The target, translation initiation factor IF-2 from a marine sediment metagenome: MGIRHYNIIYNLVDDVDKALKGMLEPSYVEVIDGRAEVRAIFSAGRKEKAAGVHVTEGKATRGVSTRLRRGEQVVVESVVSSLRRFKDNVKEVSAGYECGVVIEDFNEFQVGDILEFFRREKAS

The starting nanobody: QVKLQQSGGGLVQPGGSLRLSCAASESIPFGIAMGWYRQAPGNQRELVATIYYSGITDYADSVKGRFTISRDNAKNTVYLQMNNLEPGDTAVYYCNLLKVVTFYDPEEYWGQGTQVTVSS

Structure prediction before any mutation:
Amino acid sequence: MGIRHYNIIYNLVDDVDKALKGMLEPSYVEVIDGRAEVRAIFSAGRKEKAAGVHVTEGKATRGVSTRLRRGEQVVVESVVSSLRRFKDNVKEVSAGYECGVVIEDFNEFQVGDILEFFRREKAS
Amino acid sequence: QVKLQQSGGGLVQPGGSLRLSCAASESIPFGIAMGWYRQAPGNQRELVATIYYSGITDYADSVKGRFTISRDNAKNTVYLQMNNLEPGDTAVYYCNLLKVVTFYDPEEYWGQGTQVTVSS
Repeated sequence: MGIRHYNIIYNLVDDVDKALKGMLEPSYVEVIDGRAEVRAIFSAGRKEKAAGVHVTEGKATRGVSTRLRRGEQVVVESVVSSLRRFKDNVKEVSAGYECGVVIEDFNEFQVGDILEFFRREKAS
Repeated sequence: QVKLQQSGGGLVQPGGSLRLSCAASESIPFGIAMGWYRQAPGNQRELVATIYYSGITDYADSVKGRFTISRDNAKNTVYLQMNNLEPGDTAVYYCNLLKVVTFYDPEEYWGQGTQVTVSS
């Protein structure tokens, strides 16, 4: 009766626990916050460019992920690094308004490009 | 160099109406906002109304429902229709234009100013 607990029993309990935790790990979905159309291209520094955009749906938000579409092609996915209305640095811009957008490490905007602004959220 | 030429204004009784005009010297590309500010003696200049290139408009709370900003693109002109005027609307009204030139350095232009006086 002085039986120590077998490694098999502890290993089985641990394996079941890991499987349950794996089943409960969150998955993520993209949530589209808004869209904007590039209408102009502005200088944003020595070699940097900003897109002058009209926000067509939802909102543009500083610091969220963005996807640039050119026709059916996705040209880049990155992050909105700066968002301005004239002289004001802003957090977000609603549909109907215009703003300037700088995308992290991307400068090759063309008029007619579509920006999608999105976040990843935990699926329930 | 954009120049803004204002017209309109004057003396009116409470409840009256006036229409202000502001003509820009050239057509204005994407990235503009035009609007009206006002300044009464001893006060700071305050925003009254703005119209953006897209046509969307914004108003100060004090003028909502009484003032309407509009634009005629063929004439490069904005208008401020001011209805149901009150003595508190007495001020010099300034046309303003903001134009994006670079992402960090917009240009700002002002009209010469137009007096509006509302008195009984």

The site lay across several target strands and adjoining loops. Binder F30, in CDR1, rested on target R39, A40, F42, G52, V53 and E98. CDR2 met the target around G96, Y97 and E98. In CDR3, F103 lay against target A44, A50, S82, R84, G100 and V102, while its backbone hydrogen-bonded to target S43 and R84. All three binder loops touched target F86.

Numbering is sequential along each chain and follows no antibody scheme. All structures and binding outcomes here came from computation, not experiment.

## Round 1: positions 103 and 104

Substituting F to D at position 103 and Y to M at position 104 made predicted affinity fall sharply. The model could not place the variant reliably. Binder F103 had covered a largely nonpolar patch, with Y104 beside it on target A44 and R84. Burying a carboxylate in that patch would probably be costly, though neither substitution was tested alone.

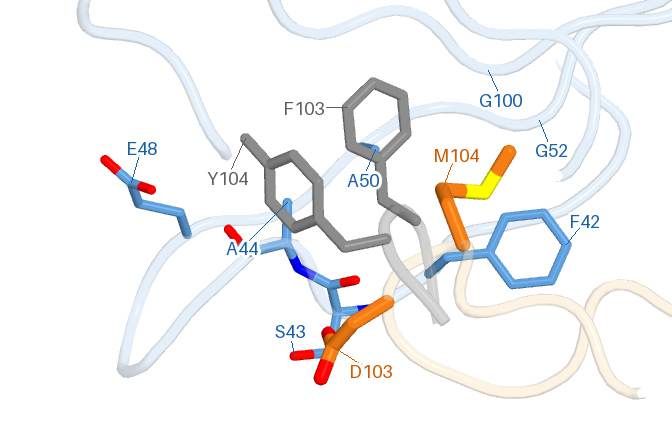
F to D at position 103 and Y to M at position 104, overlaid on the earlier pose near target S43, A44 and A50, with old side chains gray, new ones orange and target residues blue. Throughout, dashed lines are the polar contacts of just the one model drawn; the text goes by what most predictions agree on, which may be fewer bonds.

## Round 2: positions 30 and 101

With F to S at position 30 and V to L at position 101, the nanobody was far less likely to bind, by the model. No dependable pose emerged. Binder V101 had only grazed target F42, so the likelier cause was losing the F30 ring, whose broad contact a small polar serine could hardly replace.

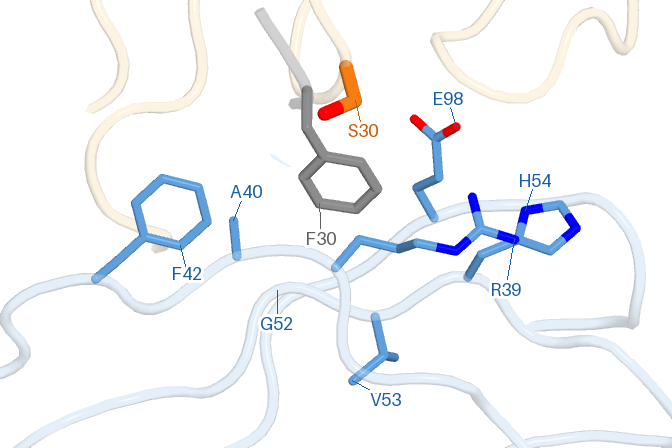
F to S at position 30, overlaid on the earlier pose near target R39, F42 and V53.

## Round 3: positions 30 and 56

The pairing of F to L at position 30 and I to Q at position 56 was expected to reduce affinity greatly. The binding geometry became uncertain. Leucine kept position 30 hydrophobic but lacked a flat aromatic face, while glutamine put a polar group where binder I56 had met target G96 and Y97. Either could have been responsible.

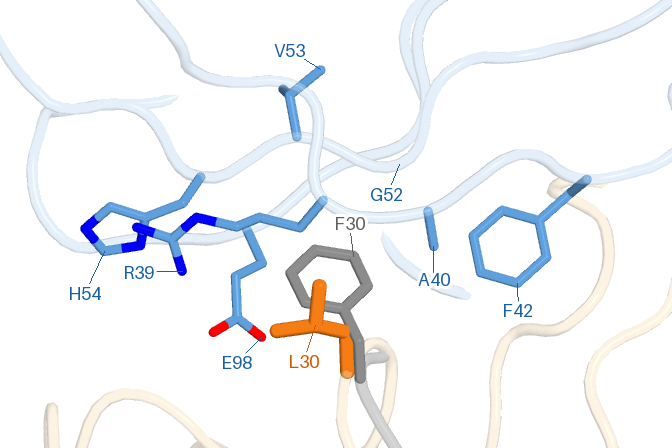
F to L at position 30, overlaid on the earlier pose near target A40, F42 and G52.

## Round 4: positions 99 and 106

Predicted affinity rose with K to R at position 99 and P to E at position 106. Neither residue at 99 touched the target consistently. Binder P106 had contacted target F86 and K87, and E106 kept the K87 contact, where its negative charge plausibly suited the lysine. Nearby, binder Y104 exchanged packing against target R84 for a backbone hydrogen bond to it. Both substitutions were carried forward as the current lead.

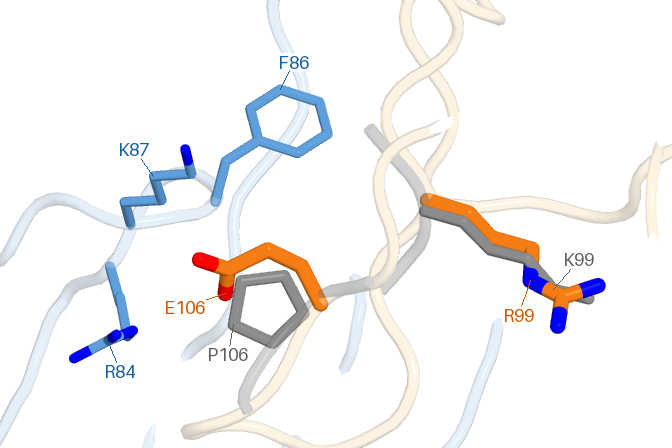
P to E at position 106 and K to R at position 99, with target R84, F86 and K87.

## Round 5: positions 30 and 31

Changing F to T at position 30 and G to P at position 31 sent predicted affinity far below that of the current lead. The model found no convincing arrangement. Threonine removed the ring from the patch around target F42, and proline may have distorted CDR1 where a flexible glycine had just brushed target F86.

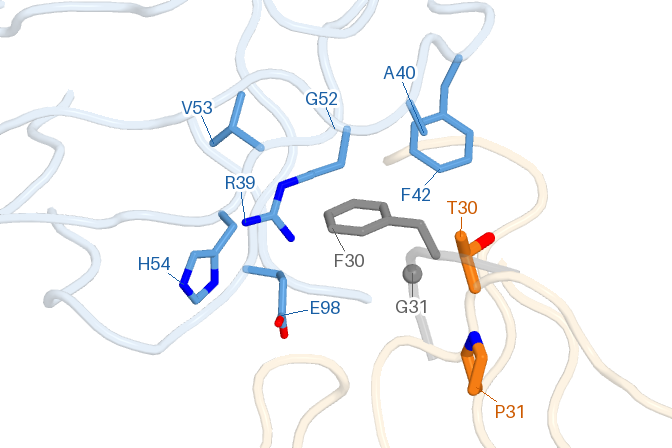
F to T at position 30 and G to P at position 31, overlaid on the earlier pose near target R39, F42 and E98.

## Round 6: positions 100 and 106

The substitutions V to M at position 100 and E to Y at position 106 left predicted affinity about level. Methionine touched target F42 and F86 as valine had, and tyrosine reached target F86 as well as K87. Packing was added at target E98 and L83, but hydrogen bonds to target E98 and R84 disappeared, perhaps offsetting it. Neither substitution was kept.

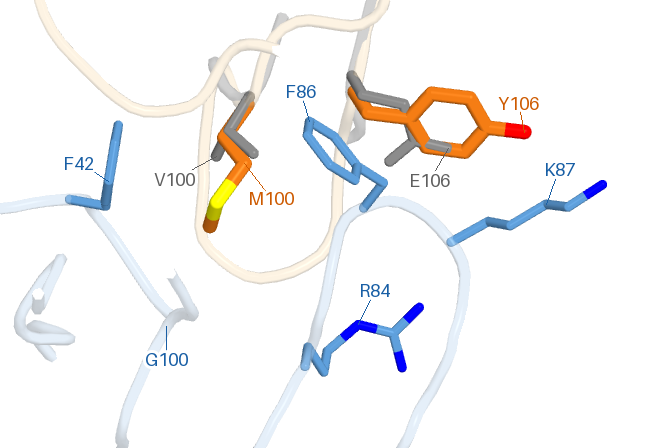
V to M at position 100 and E to Y at position 106, with target F42, F86 and K87.

## Round 7: positions 56 and 102

Together, I to A at position 56 and T to S at position 102 were expected to enhance affinity. Alanine kept contact with target Y97 but left G96, and serine stayed against target S43. Binder S54 gained packing against target E98, while binder Y52 and Y104 lost hydrogen bonds to target R85 and R84, respectively. These contacts did not clearly explain the gain. Both substitutions joined the current lead.

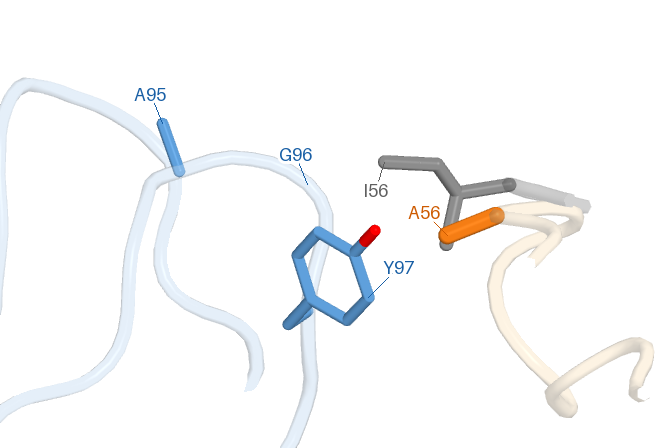
I to A at position 56, with target A95, G96 and Y97.

## Round 8: positions 53 and 100

A variant carrying Y to F at position 53 and V to F at position 100 was much less likely to bind, by the model. Without its hydroxyl, binder residue 53 almost lost contact with target E98. Binder F100 reached target R85 in addition to F42 and F86, and binder Y52 regained its hydrogen bond to R85. Crowding by the larger ring, or the weakened E98 contact, may have outweighed those additions.

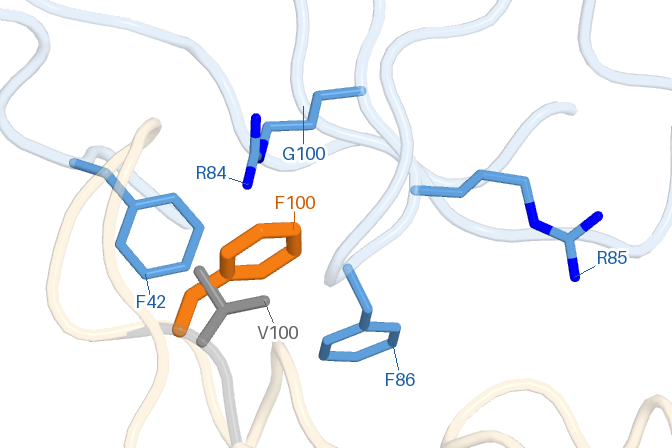
V to F at position 100, with target F42, R85 and F86.

## Round 9: positions 54 and 102

Predicted affinity fell steeply after S to T at position 54 and S to A at position 102. No trustworthy pose remained. Binder S54 had hydrogen-bonded to the target G96 backbone and, through its own backbone, to target E98, so an extra methyl group might have disturbed a close fit. Alanine also removed a hydroxyl beside target S43, leaving the cause unresolved.

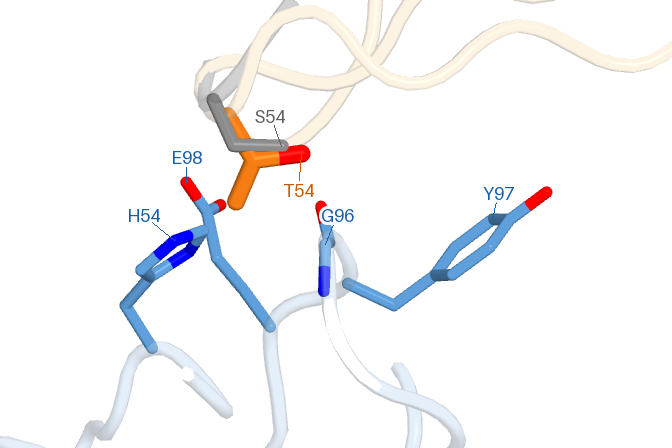
S to T at position 54, overlaid on the earlier pose near target G96, Y97 and E98.

## Round 10: positions 58 and 104

Combining D to G at position 58 with Y to D at position 104 was expected to reduce affinity severely. Glycine gave up the hydrogen bond to target Y97. Binder D104 formed a salt bridge with target R84 in place of tyrosine's contact with target A44. The new charge pair apparently could not repay those losses.

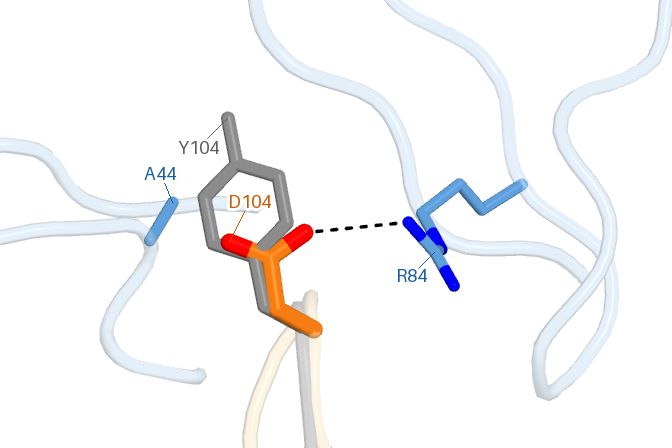
Y to D at position 104, with target A44 and R84.

## Round 11: positions 53 and 103

The model made binding far less likely for Y to F at position 53 with F to R at position 103. It could not settle on a complex. Arginine probably fitted poorly into the patch that binder F103 had covered, bringing positive charge next to target R84. Losing the binder Y53 hydroxyl near target E98 may also have contributed.

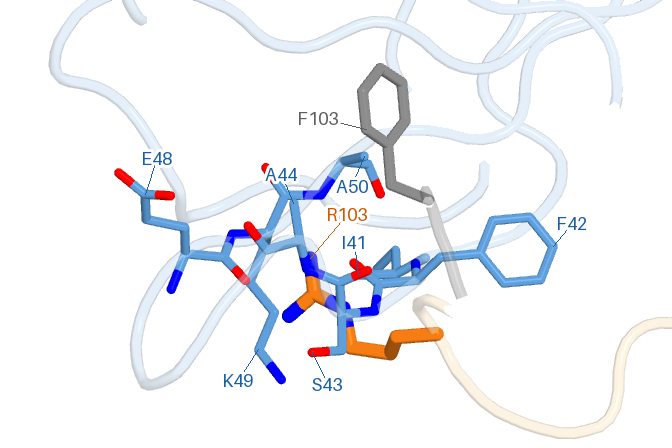
F to R at position 103, overlaid on the earlier pose near target S43, A44 and A50.

## Round 12: positions 100 and 104

With V to F at position 100 and Y to W at position 104, predicted affinity fell. Binder F100 again extended to target R85. Tryptophan kept the contact with target A44, hydrogen-bonded to its backbone and also leaned on target R84. Added contacts thus brought no net benefit, and a second loss with F100 suggested, without proving, that the ring was too bulky there.

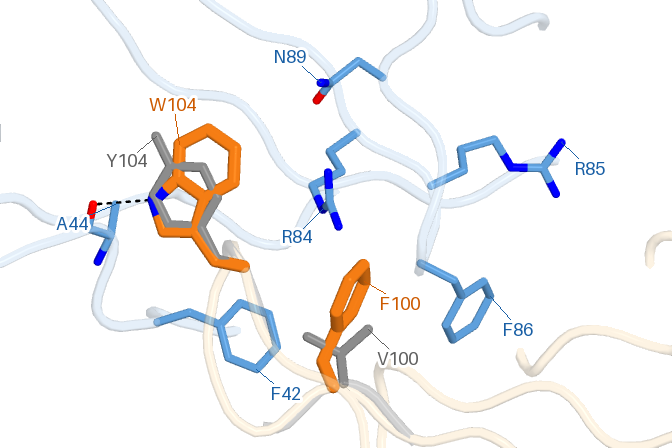
V to F at position 100 and Y to W at position 104, with target F42, A44, R84 and F86.

## Round 13: positions 100 and 102

Introducing V to I at position 100 and S to K at position 102 caused a large fall in predicted affinity. The variant's placement was unreliable. Isoleucine added branched bulk by target F42 and F86, and lysine put a long, charged chain beside target S43. Methionine had been tolerated at 100, so size alone at that position seemed an insufficient explanation.

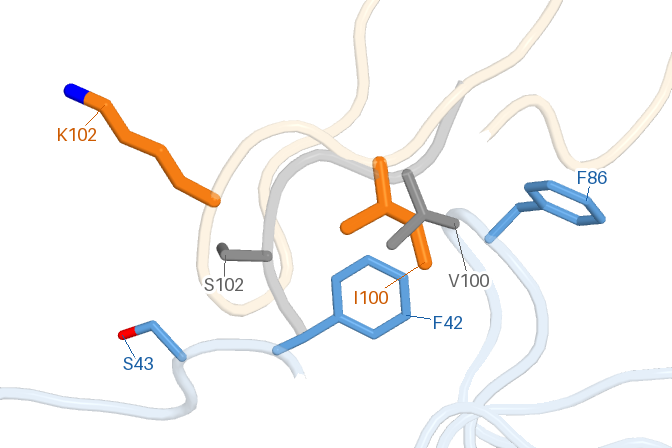
V to I at position 100 and S to K at position 102, overlaid on the earlier pose near target F42, S43 and F86.

## Round 14: positions 103 and 106

The substitutions F to L at position 103 and E to D at position 106 were expected to reduce affinity. Leucine preserved the backbone hydrogen bonds but no longer reached target S82 or V102. Binder E106 now contacted target F86 and K87 and hydrogen-bonded to the K87 backbone; aspartate lost only the packing against K87. Shorter reach at either position could have explained the decline.

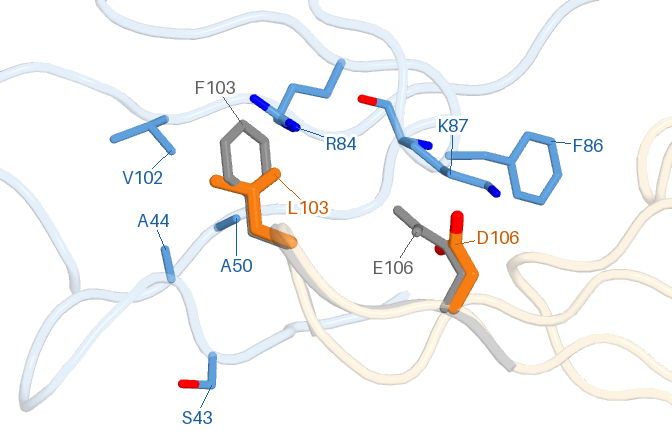
F to L at position 103 and E to D at position 106, with target S43, R84, K87 and V102.

## Round 15: positions 52 and 102

After Y to I at position 52 and S to R at position 102, the design was far less likely to bind, by the model. Binder Y52 had spanned target R85, F86 and Y97, whereas isoleucine touched only target Y97 and E98. Arginine remained against target S43. Binder D58 lost its hydrogen bond to target Y97, and binder Y104 left target A44, suggesting disruption in both CDR2 and CDR3.

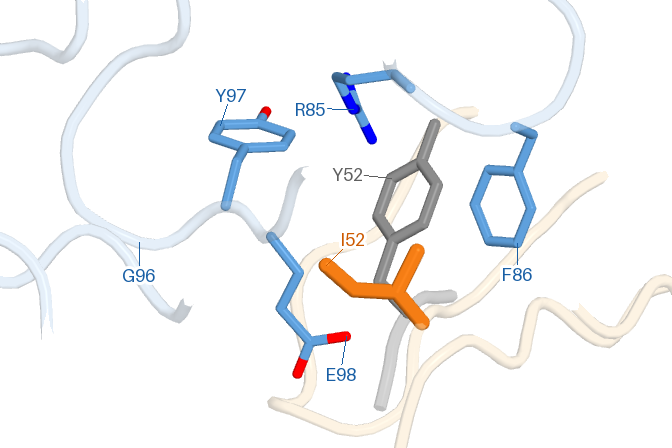
Y to I at position 52, with target R85, F86, Y97 and E98.

## Round 16: positions 32 and 100

Substituting I to T at position 32 and V to A at position 100 raised predicted affinity. Binder residue 32 remained marginal, skimming target F86 but no longer E98. Alanine kept contact with target F42 and released F86, while binder Y104 gained packing against target R84. Smaller side chains may have let the loops settle, although the contacts gave no firm explanation. Both substitutions were kept.

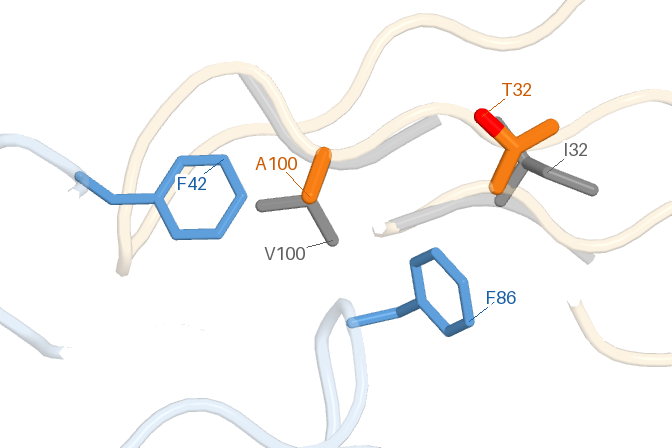
V to A at position 100 and I to T at position 32, with target F42 and F86.

## The resulting design and the target's preferences

The best design overall came from round 16: QVKLQQSGGGLVQPGGSLRLSCAASESIPFGTAMGWYRQAPGNQRELVATIYYSGATDYADSVKGRFTISRDNAKNTVYLQMNNLEPGDTAVYYCNLLRAVSFYDEEEYWGQGTQVTVSS

It carried T32, A56, R99, A100, S102 and E106 from rounds 4, 7 and 16. Its interface was modelled with confidence, and its predicted affinity stood far above the starting nanobody's.

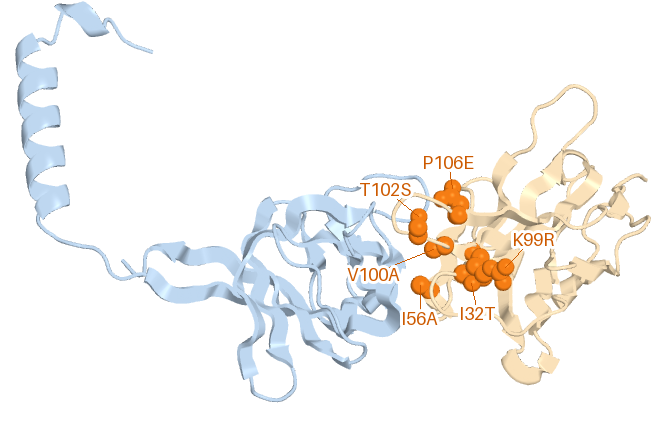
The whole final complex, with the target pale blue, the binder pale orange and side chains that differ from the start as orange spheres.

The predictions favored phenylalanine anchors at binder positions 30 and 103, the first on the patch around target F42 and the second beside target A44 and R84. Every variant replacing either fared worse, even with leucine. In CDR2, they favored keeping Y52 against target F86 and Y97, Y53 by target E98, and the hydrogen-bonding S54 and D58. In CDR3, they favored Y104 by target A44 and glutamate at 106 beside target K87, with tyrosine also tolerated there.

Around those anchors, the model preferred small side chains: alanine at binder positions 56 and 100 and serine at 102. Because substitutions always came in pairs, each individual preference remained an inference. The predictions argued against charge at 103, long basic residues at 102, phenylalanine at 100, and adding bulk simply to make more contacts.